# Side-chain changes in a minibinder against molybdopterin converting factor

The starting design is a helical minibinder of 80 residues, modelled against molybdopterin converting factor from Caulobacteraceae. It sits with its second and third helices laid across the target's strands and neighbouring loops.

Target sequence, which may be one domain of the protein: MAVVKLFGAFAETAGWRDAEIDAATLDALRQVLVADHPGLVDRLDHPSTFVVLNGAILPPAARAGDRALTPTDEIAFGPPVSGG

Starting design: MSKAEAKRIVREEVEQVYNDVVREVPGIDKGMLGRRLGDVEVMPSEFIDVIKPSSLPLFLAFFSNWLQKAKAIIIREARQ

Backbone model:
């Protein structure tokens, strides 16, 4: 399972800021987050959302859904800033 | 680049946008503008804490690009 950290509106929607989530890939992680928190679907799919894996920024091109995750991975989500 | 330096740069860029918007739209509601831009600054400053130092310049480049788009939108909306 990977450690997930949520910032801004992600945390507000989910009701938590940190969690361990059992997911083998980014797509599996997305599916768990959306299943547990349907309000996150638009934010997770937004191209301006900041995604950081183990301190490294993942641009949208590097967010392949089959990207494998390990139990030591830390993934952070930061929302697109207002309006957009 | 250090995390502290990156946070200082974020704050300075947001302050510059505030000043630019006030100059471009003199009648703007300064209280609303300050709240909107304060919200803009908080998430990036917190997010810097989870970014390794070698990735901070890339994050700041993304943030700066995004911030210029936000400035343009704020000005356009206020002039309508």
């Amino acid at each position: 399972m990977a450690v997930v950290k949520l910032f801004g509106a992600f945390a507000e929607t989910a009701g938590w800021r940190d969690a361990e989530i059992d997911a083998a890939t980014l797509d599996a992680l997305r599916q768990v987050l959306v299943a547990d928190h349907p309000g996150l679907v638009d934010r997770l799919d937004h191209p301006s959302t900041f995604v950081v894996l183990n301190g490294a920024i993942l641009p949208p091109a590097a967010r392949a859904g089959d990207r494998a995750l390990t139990p030591t991975d830390e993934i952070a989500f930061g929302p697109p800033v207002s309006g957009g | 680049m250090s995390k502290a330096e990156a946070k200082r740069i974020v704050r300075e860029e947001v302050e510059q946008v505030y000043n630019d918007v006030v100059r471009e739209v003199p009648g703007i509601d300064k209280g609303m503008l300050g709240r909107r831009l304060g919200d803009v600054e908080v998430m990036p400053s917190e997010f810097i804490d989870v970014i390794k130092p070698s990735s901070l310049p890339l994050f700041l480049a993304f943030f700066s690009n995004w911030l210029q788009k936000a400035k343009a939108i704020i000005i356009r909306e206020a002039r309508q």

From binder helix 2, Met43 and Phe47 cover a largely nonpolar patch around target Phe7, Phe50 and Gly78, while binder Glu46 forms a salt bridge with target Arg17. In the binder loop that follows, Ile51 touches target Val52, and Lys52 makes a hydrogen bond with target Gly55, backbone to backbone. Helix 3 brings Leu58, Phe59 and Phe62 against target Ile57, and Trp66 against target Val81.

All structures and binding outcomes are computed rather than measured, and reflect how a structure prediction model rates each variant's interface.

## Round 1: F62N

F62N is predicted to leave binding about the same. In the starting design, binder Phe62 lies against target Phe50 and Ile57. The asparagine variant cannot be placed reliably, so the contacts do not explain why losing the ring is tolerated. The starting design remains the working design, the one on which the next change is made and against which it is judged.

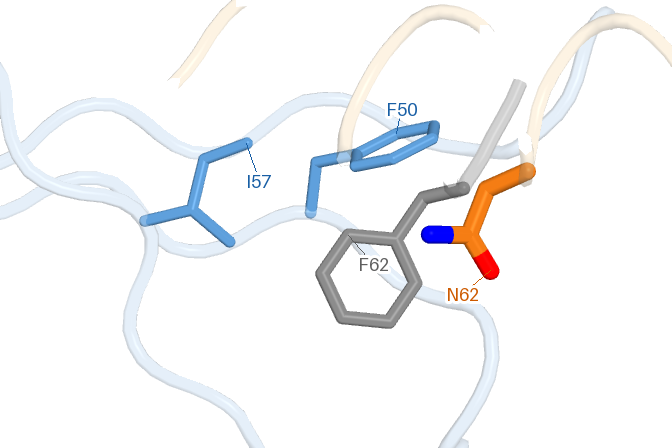
F62N beside target Phe50 and Ile57, with the old side chain in gray, the new one in orange and target residues in blue. Only one of the repeated predictions is pictured each time, with dashes for its possible hydrogen bonds; only those that persist from model to model count as bonds in the text.

## Round 2: E46F

The change E46F is predicted to diminish binding. Binder Glu46 rests on target Phe7 and pairs its negative charge with target Arg17. Phenylalanine cannot form that salt bridge, which is a plausible cause of the decline, although the variant's own geometry is uncertain. Glu46 stays in the working design.

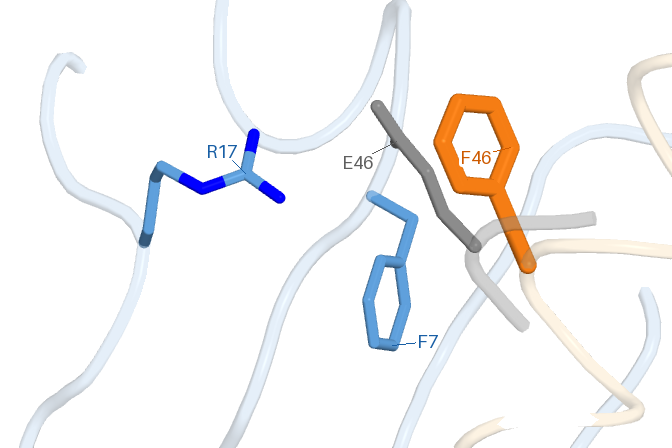
E46F with target Phe7 and Arg17.

## Round 3: F47W

With F47W, predicted binding is essentially unchanged. Tryptophan covers the same target residues as phenylalanine: Phe7, Phe50, Val52, Ala76, Phe77 and Gly78. Elsewhere, binder Trp66 gains a contact with target Ser82, and binder Val40 loses its contact with target Val81. The patch appears to accept a larger ring without rewarding it, and the change is not kept.

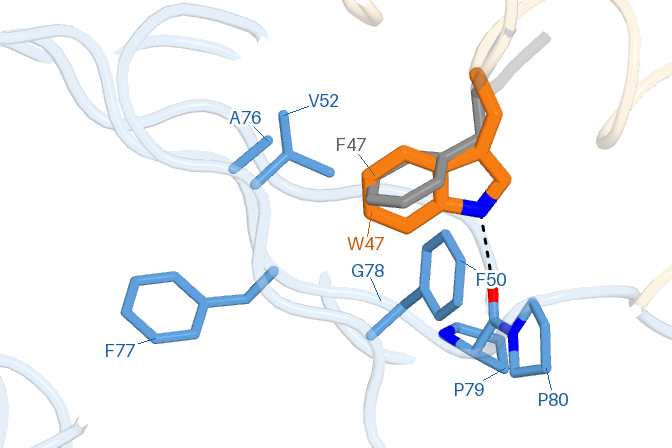
F47W among target residues including Phe50, Val52, Ala76, Phe77 and Gly78.

## Round 4: V40L

V40L makes little difference to predicted binding. Binder Val40, on helix 2, meets Val81 in a target loop. Leucine offers similar nonpolar chemistry with a longer reach, but the model does not settle on where it would lie. The working design retains valine.

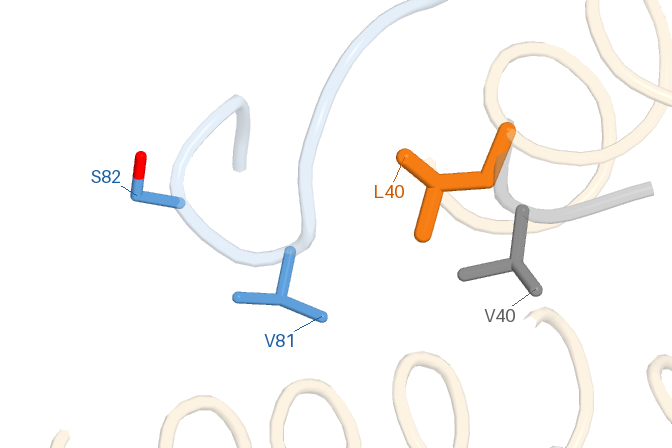
V40L near target Val81 and Ser82.

## Round 5: M43L

Binding is predicted to hold steady with M43L. Binder Met43 lies against target Phe7, Phe50, Gly78 and Pro79. Leucine may be an adequate hydrophobic substitute, though without a dependable pose it is unclear whether it fills the same space. Methionine is carried forward.

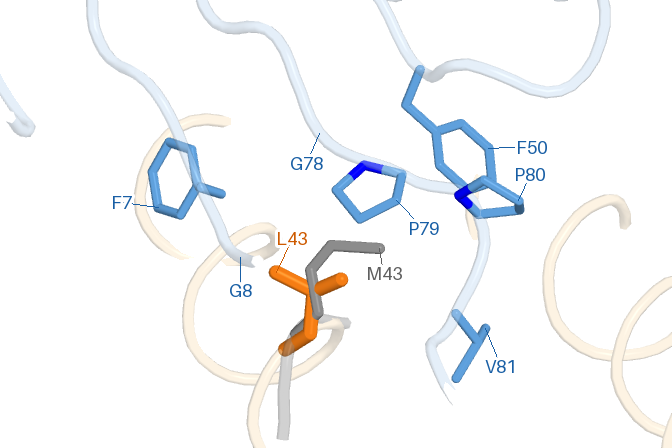
M43L with the surrounding target residues, including Phe7, Phe50, Gly78 and Pro79.

## Round 6: R23K

R23K is predicted to neither boost nor diminish binding appreciably. The position is on binder helix 1, where neither arginine nor lysine makes lasting contact with the target, and the swap preserves the positive charge. The contact between binder Val40 and target Val81 drops out, as in round 3, again at no evident cost. Arg23 stays.

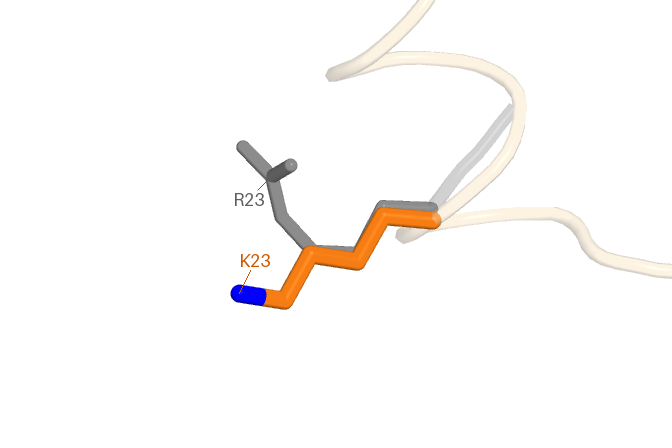
R23K on the binder, with no target residue close enough to be drawn.

## Round 7: I51Y

Placing tyrosine in the binder loop, I51Y, is predicted to diminish binding. The original isoleucine makes a nonpolar contact with Val52 on a target strand. A bulky aromatic ring may be hard to accommodate so near the place where the two backbones meet, but the variant's placement is too uncertain to show this. The change is dropped.

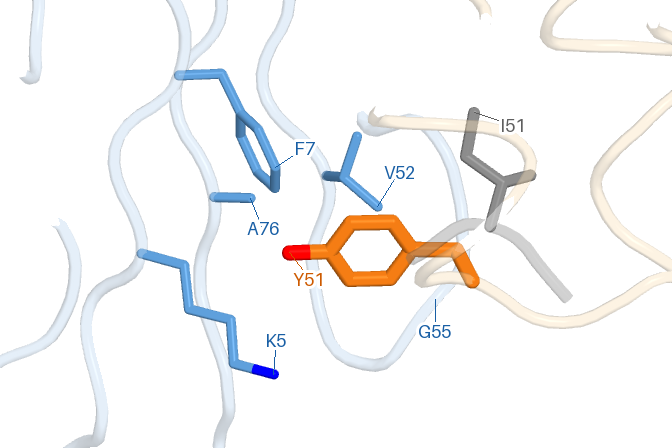
I51Y with target Lys5, Phe7, Val52, Gly55 and Ala76.

## Round 8: I51R

Arginine at the same position, I51R, is also predicted to diminish binding. It puts a long, charged side chain where isoleucine meets the hydrophobic target Val52. No reliable pose emerges, but tyrosine and arginine are both larger than isoleucine, so limited room is a reasonable inference from the pair. The working design keeps Ile51.

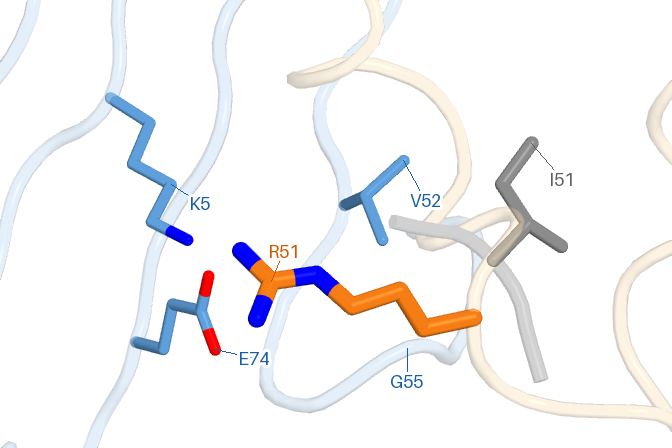
I51R laid onto the earlier design's pose, with target Lys5, Val52, Gly55 and Glu74.

## Round 9: R36T

The predicted effect of R36T on binding is negligible. Arg36 is on binder helix 2 but has no consistent partner on the target, which may be why its length and charge can go without penalty. How the threonine variant sits is unresolved, and it is not adopted.

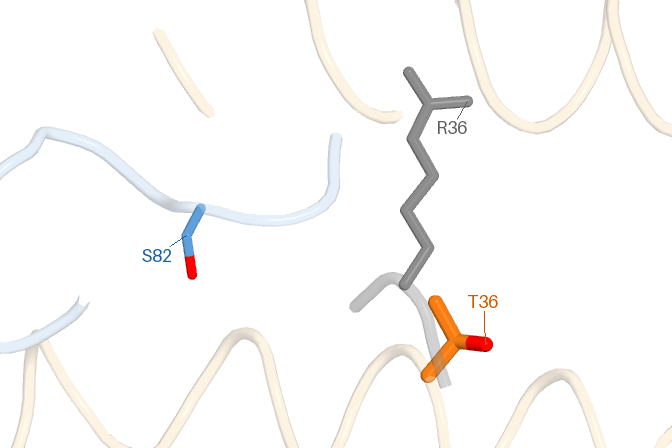
R36T with target Ser82.

## Round 10: V21I

V21I leaves predicted binding roughly where it is. Binder Val21 belongs to helix 1 and does not engage the target in any sustained way, so an extra methylene group has no obvious interaction to add. The variant is not positioned with confidence, and the starting design is still the working design.

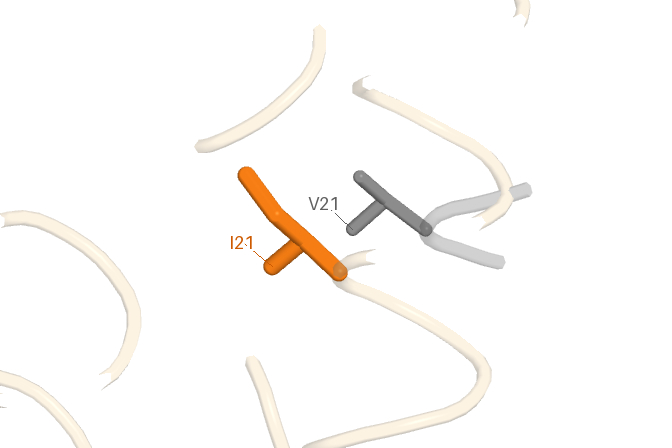
V21I on the binder, with no target residue near enough to appear.

## Round 11: K52S and W66E

Made together, K52S and W66E are predicted to boost binding. In the binder loop, Ser52 preserves the backbone hydrogen bond with target Gly55 and adds a hydrogen bond to that residue's backbone, while giving up the lysine's contact with target Ala56. On helix 3, Glu66 still touches target Val81, as tryptophan does, and also forms a hydrogen bond with target Ser48.

Each new side chain thus finds a polar partner in a target loop. Either or both could account for the gain, since neither is tested alone. Both enter the working design.

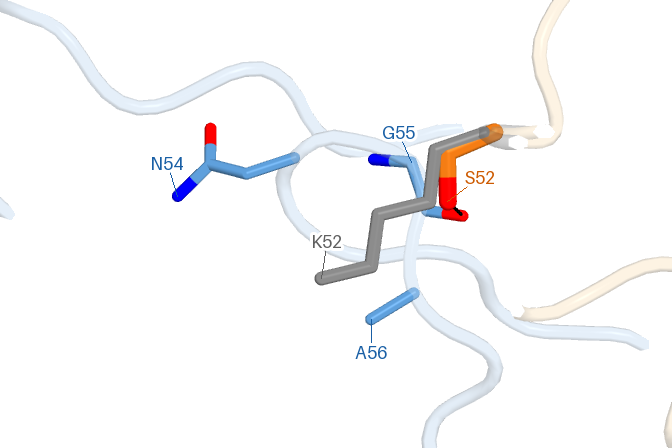
K52S beside target Asn54, Gly55 and Ala56.

## Round 12: I51V

I51V is predicted to boost binding substantially. Whereas binder Ile51 rests on target Val52, the shorter valine only grazes target Val52 and Gly55. The new contacts arise elsewhere: binder Pro44 meets target Val81, binder Ser55 forms a hydrogen bond to the backbone of target Ile57, and binder Phe62 reaches target Ser48. Binder Glu66 loses touch with target Val81.

Trimming the loop residue may let both flanking helices settle more favorably on the target, a reading that also fits the declines with the larger tyrosine and arginine. Val51 joins the working design.

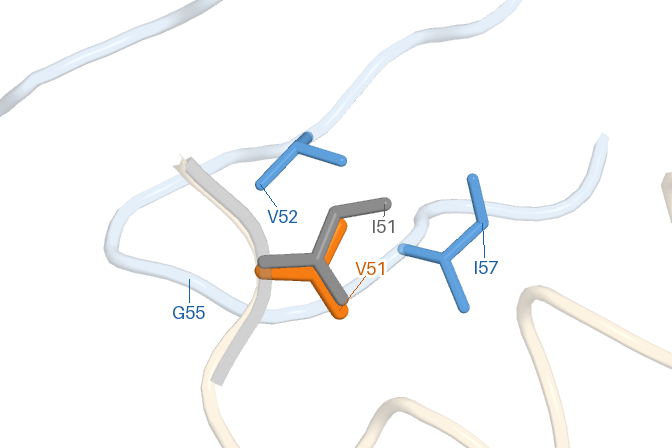
I51V with target Val52, Gly55 and Ile57.

## Round 13: S52F and F63M

The pair S52F and F63M is predicted to diminish binding sharply. In the working design, binder Ser52 is hydrogen bonded to target Gly55, and binder Phe63 lies against target Phe50 and Val81. The first change replaces a small hydroxyl-bearing side chain with a ring, and the second removes a ring from a nonpolar contact. Either could be costly, and the variant yields no trustworthy pose to inspect. Neither is retained.

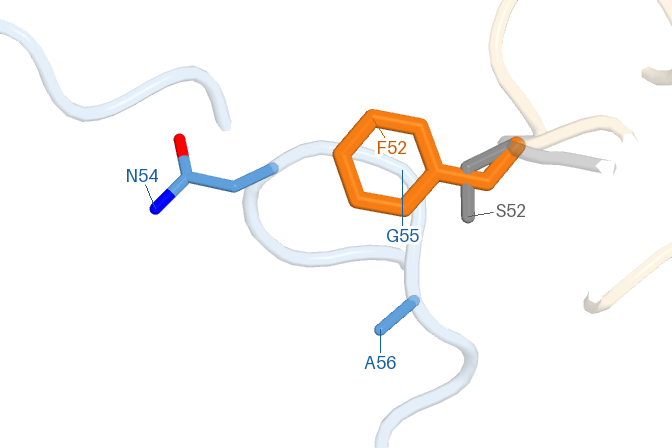
S52F next to target Asn54, Gly55 and Ala56.

## Round 14: F62R and L67Y

Combining F62R with L67Y, both on helix 3, is predicted to greatly diminish binding. Binder Phe62 lies against target Ser48 and Phe50. Arginine keeps the Phe50 contact and forms a hydrogen bond to the Ser48 backbone, but brings its positive charge close to target Arg63. Binder Tyr67 rests on target Val81, which leucine only brushes.

Elsewhere, binder Ser55 gains packing against target Ile57, while binder Pro44, Glu66 and Ala70 lose theirs against target Val81, Ser48 and Ser82, respectively. Charge repulsion is a plausible contributor, given that neutral asparagine at position 62 is tolerated in the starting design, but the larger tyrosine could also disturb the fit. Both changes are discarded.

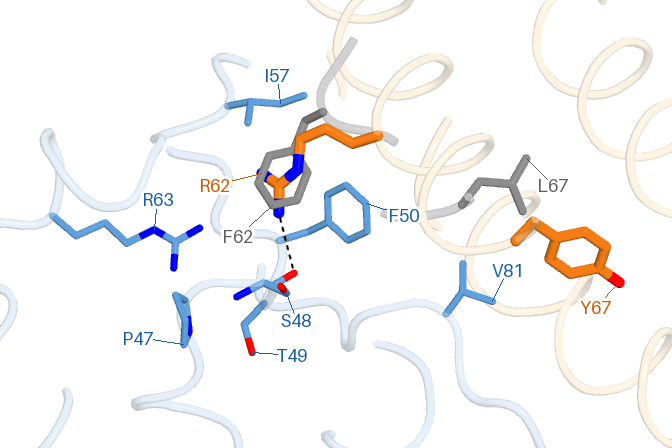
F62R and L67Y with target residues including Ser48, Phe50, Arg63 and Val81.

## Round 15: S52Y and E66Y

With S52Y and E66Y, binding is predicted to diminish steeply. The changes replace the binder side chains that form hydrogen bonds with target Gly55 and Ser48, and the model cannot say with confidence where the tyrosines go. Both variants with an aromatic residue at position 52 fare badly, which suggests that a ring suits this loop poorly, although each carries a second change. The working design keeps Ser52 and Glu66.

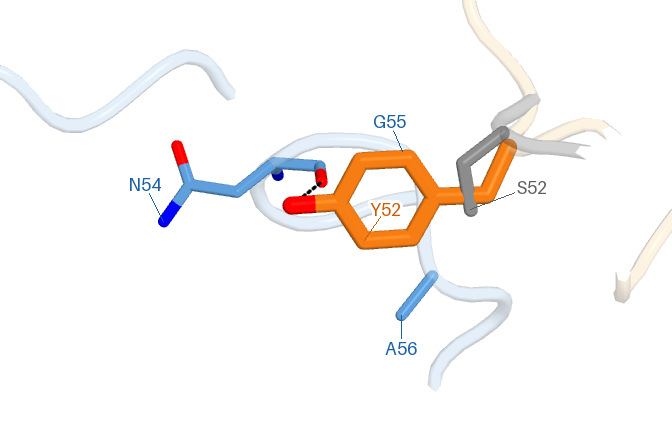
S52Y alongside target Asn54, Gly55 and Ala56.

## Round 16: F47M

F47M is predicted to boost binding by a large margin. Binder Met47 touches the same target residues as phenylalanine: Phe7, Phe50, Val52, Ala76, Phe77 and Gly78. Around it, binder Val51 and Phe59 now sit against target Val52, and binder Phe62 gains a contact with target Ile57 as binder Leu58 loses its own.

Because phenylalanine and tryptophan perform alike here, size alone is an unlikely explanation. A flexible nonpolar chain may follow the surface of the strands better than either rigid ring, allowing its neighbours to close in. Met47 is taken into the working design.

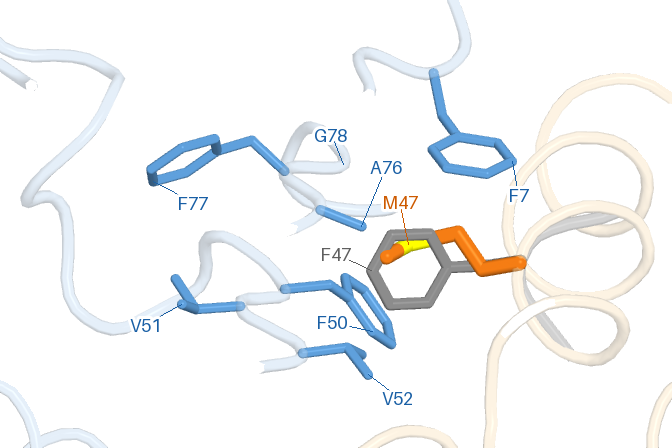
F47M among target residues including Phe7, Phe50, Val52, Ala76 and Gly78.

## Round 17: S55G

Predicted binding is little altered by S55G. Binder Ser55, on helix 3, forms a hydrogen bond to the backbone of target Ile57, whereas glycine makes only glancing contact with target Gly55. Binder Ile73 picks up a contact with target Ser82, and binder Phe63 loses one with target Val81. The serine's hydrogen bond seems dispensable, but removing it brings no advantage, so Ser55 stays.

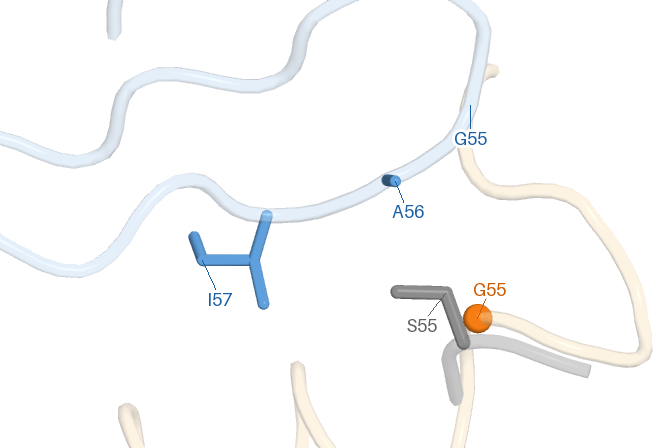
Binder change S55G with target Gly55, Ala56 and Ile57.

## Round 18: V50L

V50L is expected to leave binding much as it is. Binder Val50, at the end of helix 2, touches target Phe7, and leucine keeps that contact while extending to target Lys5. The added reach brings no clear benefit, and the working design retains valine.

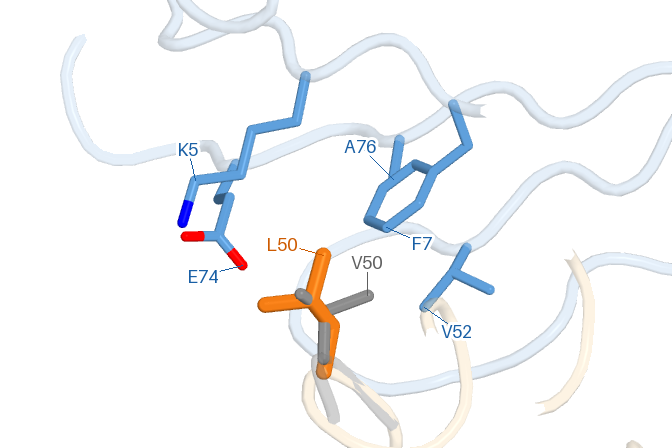
V50L with target Lys5, Phe7, Val52, Glu74 and Ala76.

## Round 19: E66Q

For E66Q, the prediction is no appreciable change in binding. Binder Glu66 touches target Ser48 and forms a hydrogen bond with it. Glutamine bonds instead to the backbones of target Ser48 and Val81, and lies against those residues as well as target Phe50 and Ser82. Binder Leu58 regains target Ile57, while binder Phe62 loses target Thr49. The tie suggests that a negative charge is not essential at this position. Glu66 is kept.

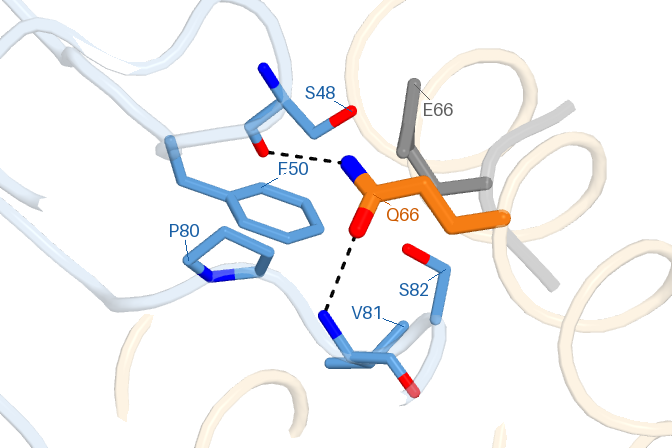
E66Q with target Ser48, Phe50, Pro80, Val81 and Ser82.

## The final design: F47M, I51V, K52S and W66E

The best design of the series is the working design from round 16. Together, its four changes are predicted to boost binding greatly over the starting design, and its interface is modelled with confidence.

Final design: MSKAEAKRIVREEVEQVYNDVVREVPGIDKGMLGRRLGDVEVMPSEMIDVVSPSSLPLFLAFFSNELQKAKAIIIREARQ

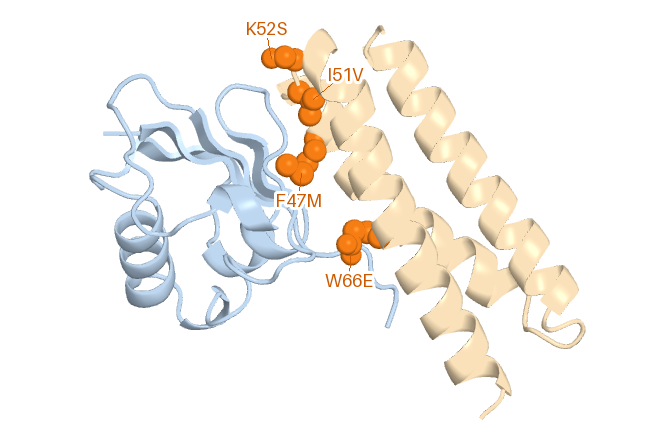
The whole final complex, with the target in pale blue, the binder in pale orange and the side chains that differ from the start as orange spheres.

## What the predictions favor against this target

The predictions favor a hydrophobic centre laid over the target's strands. Binder Met43 and Met47 cover the patch around target Phe7, Phe50 and Gly78, while binder Phe59, Phe62 and Phe63 gather around target Phe50. At binder position 47, flexible methionine is preferred to either aromatic residue tried. Binder positions 40, 43 and 50 each accept leucine without benefit.

In the binder loop, small side chains fare best: valine at 51 beside target Val52, and serine at 52, hydrogen bonded to target Gly55. Around the centre, the favored binder residues are polar, with glutamate at 46 facing target Arg17 and glutamate or glutamine at 66 facing target Ser48. The gain from Ser52 and Glu66 is established only for the pair.

The predictions disfavor tyrosine or arginine at binder position 51, and trading the salt bridge at 46 for a phenylalanine. On the less direct evidence of paired changes, they also argue against aromatic residues at binder position 52 and a positive charge at 62, near target Arg63. Extra contacts alone do not ensure better predicted binding: the largest gains come from slimmer nonpolar side chains at 47 and 51, which appear to let the surrounding interface fit more closely.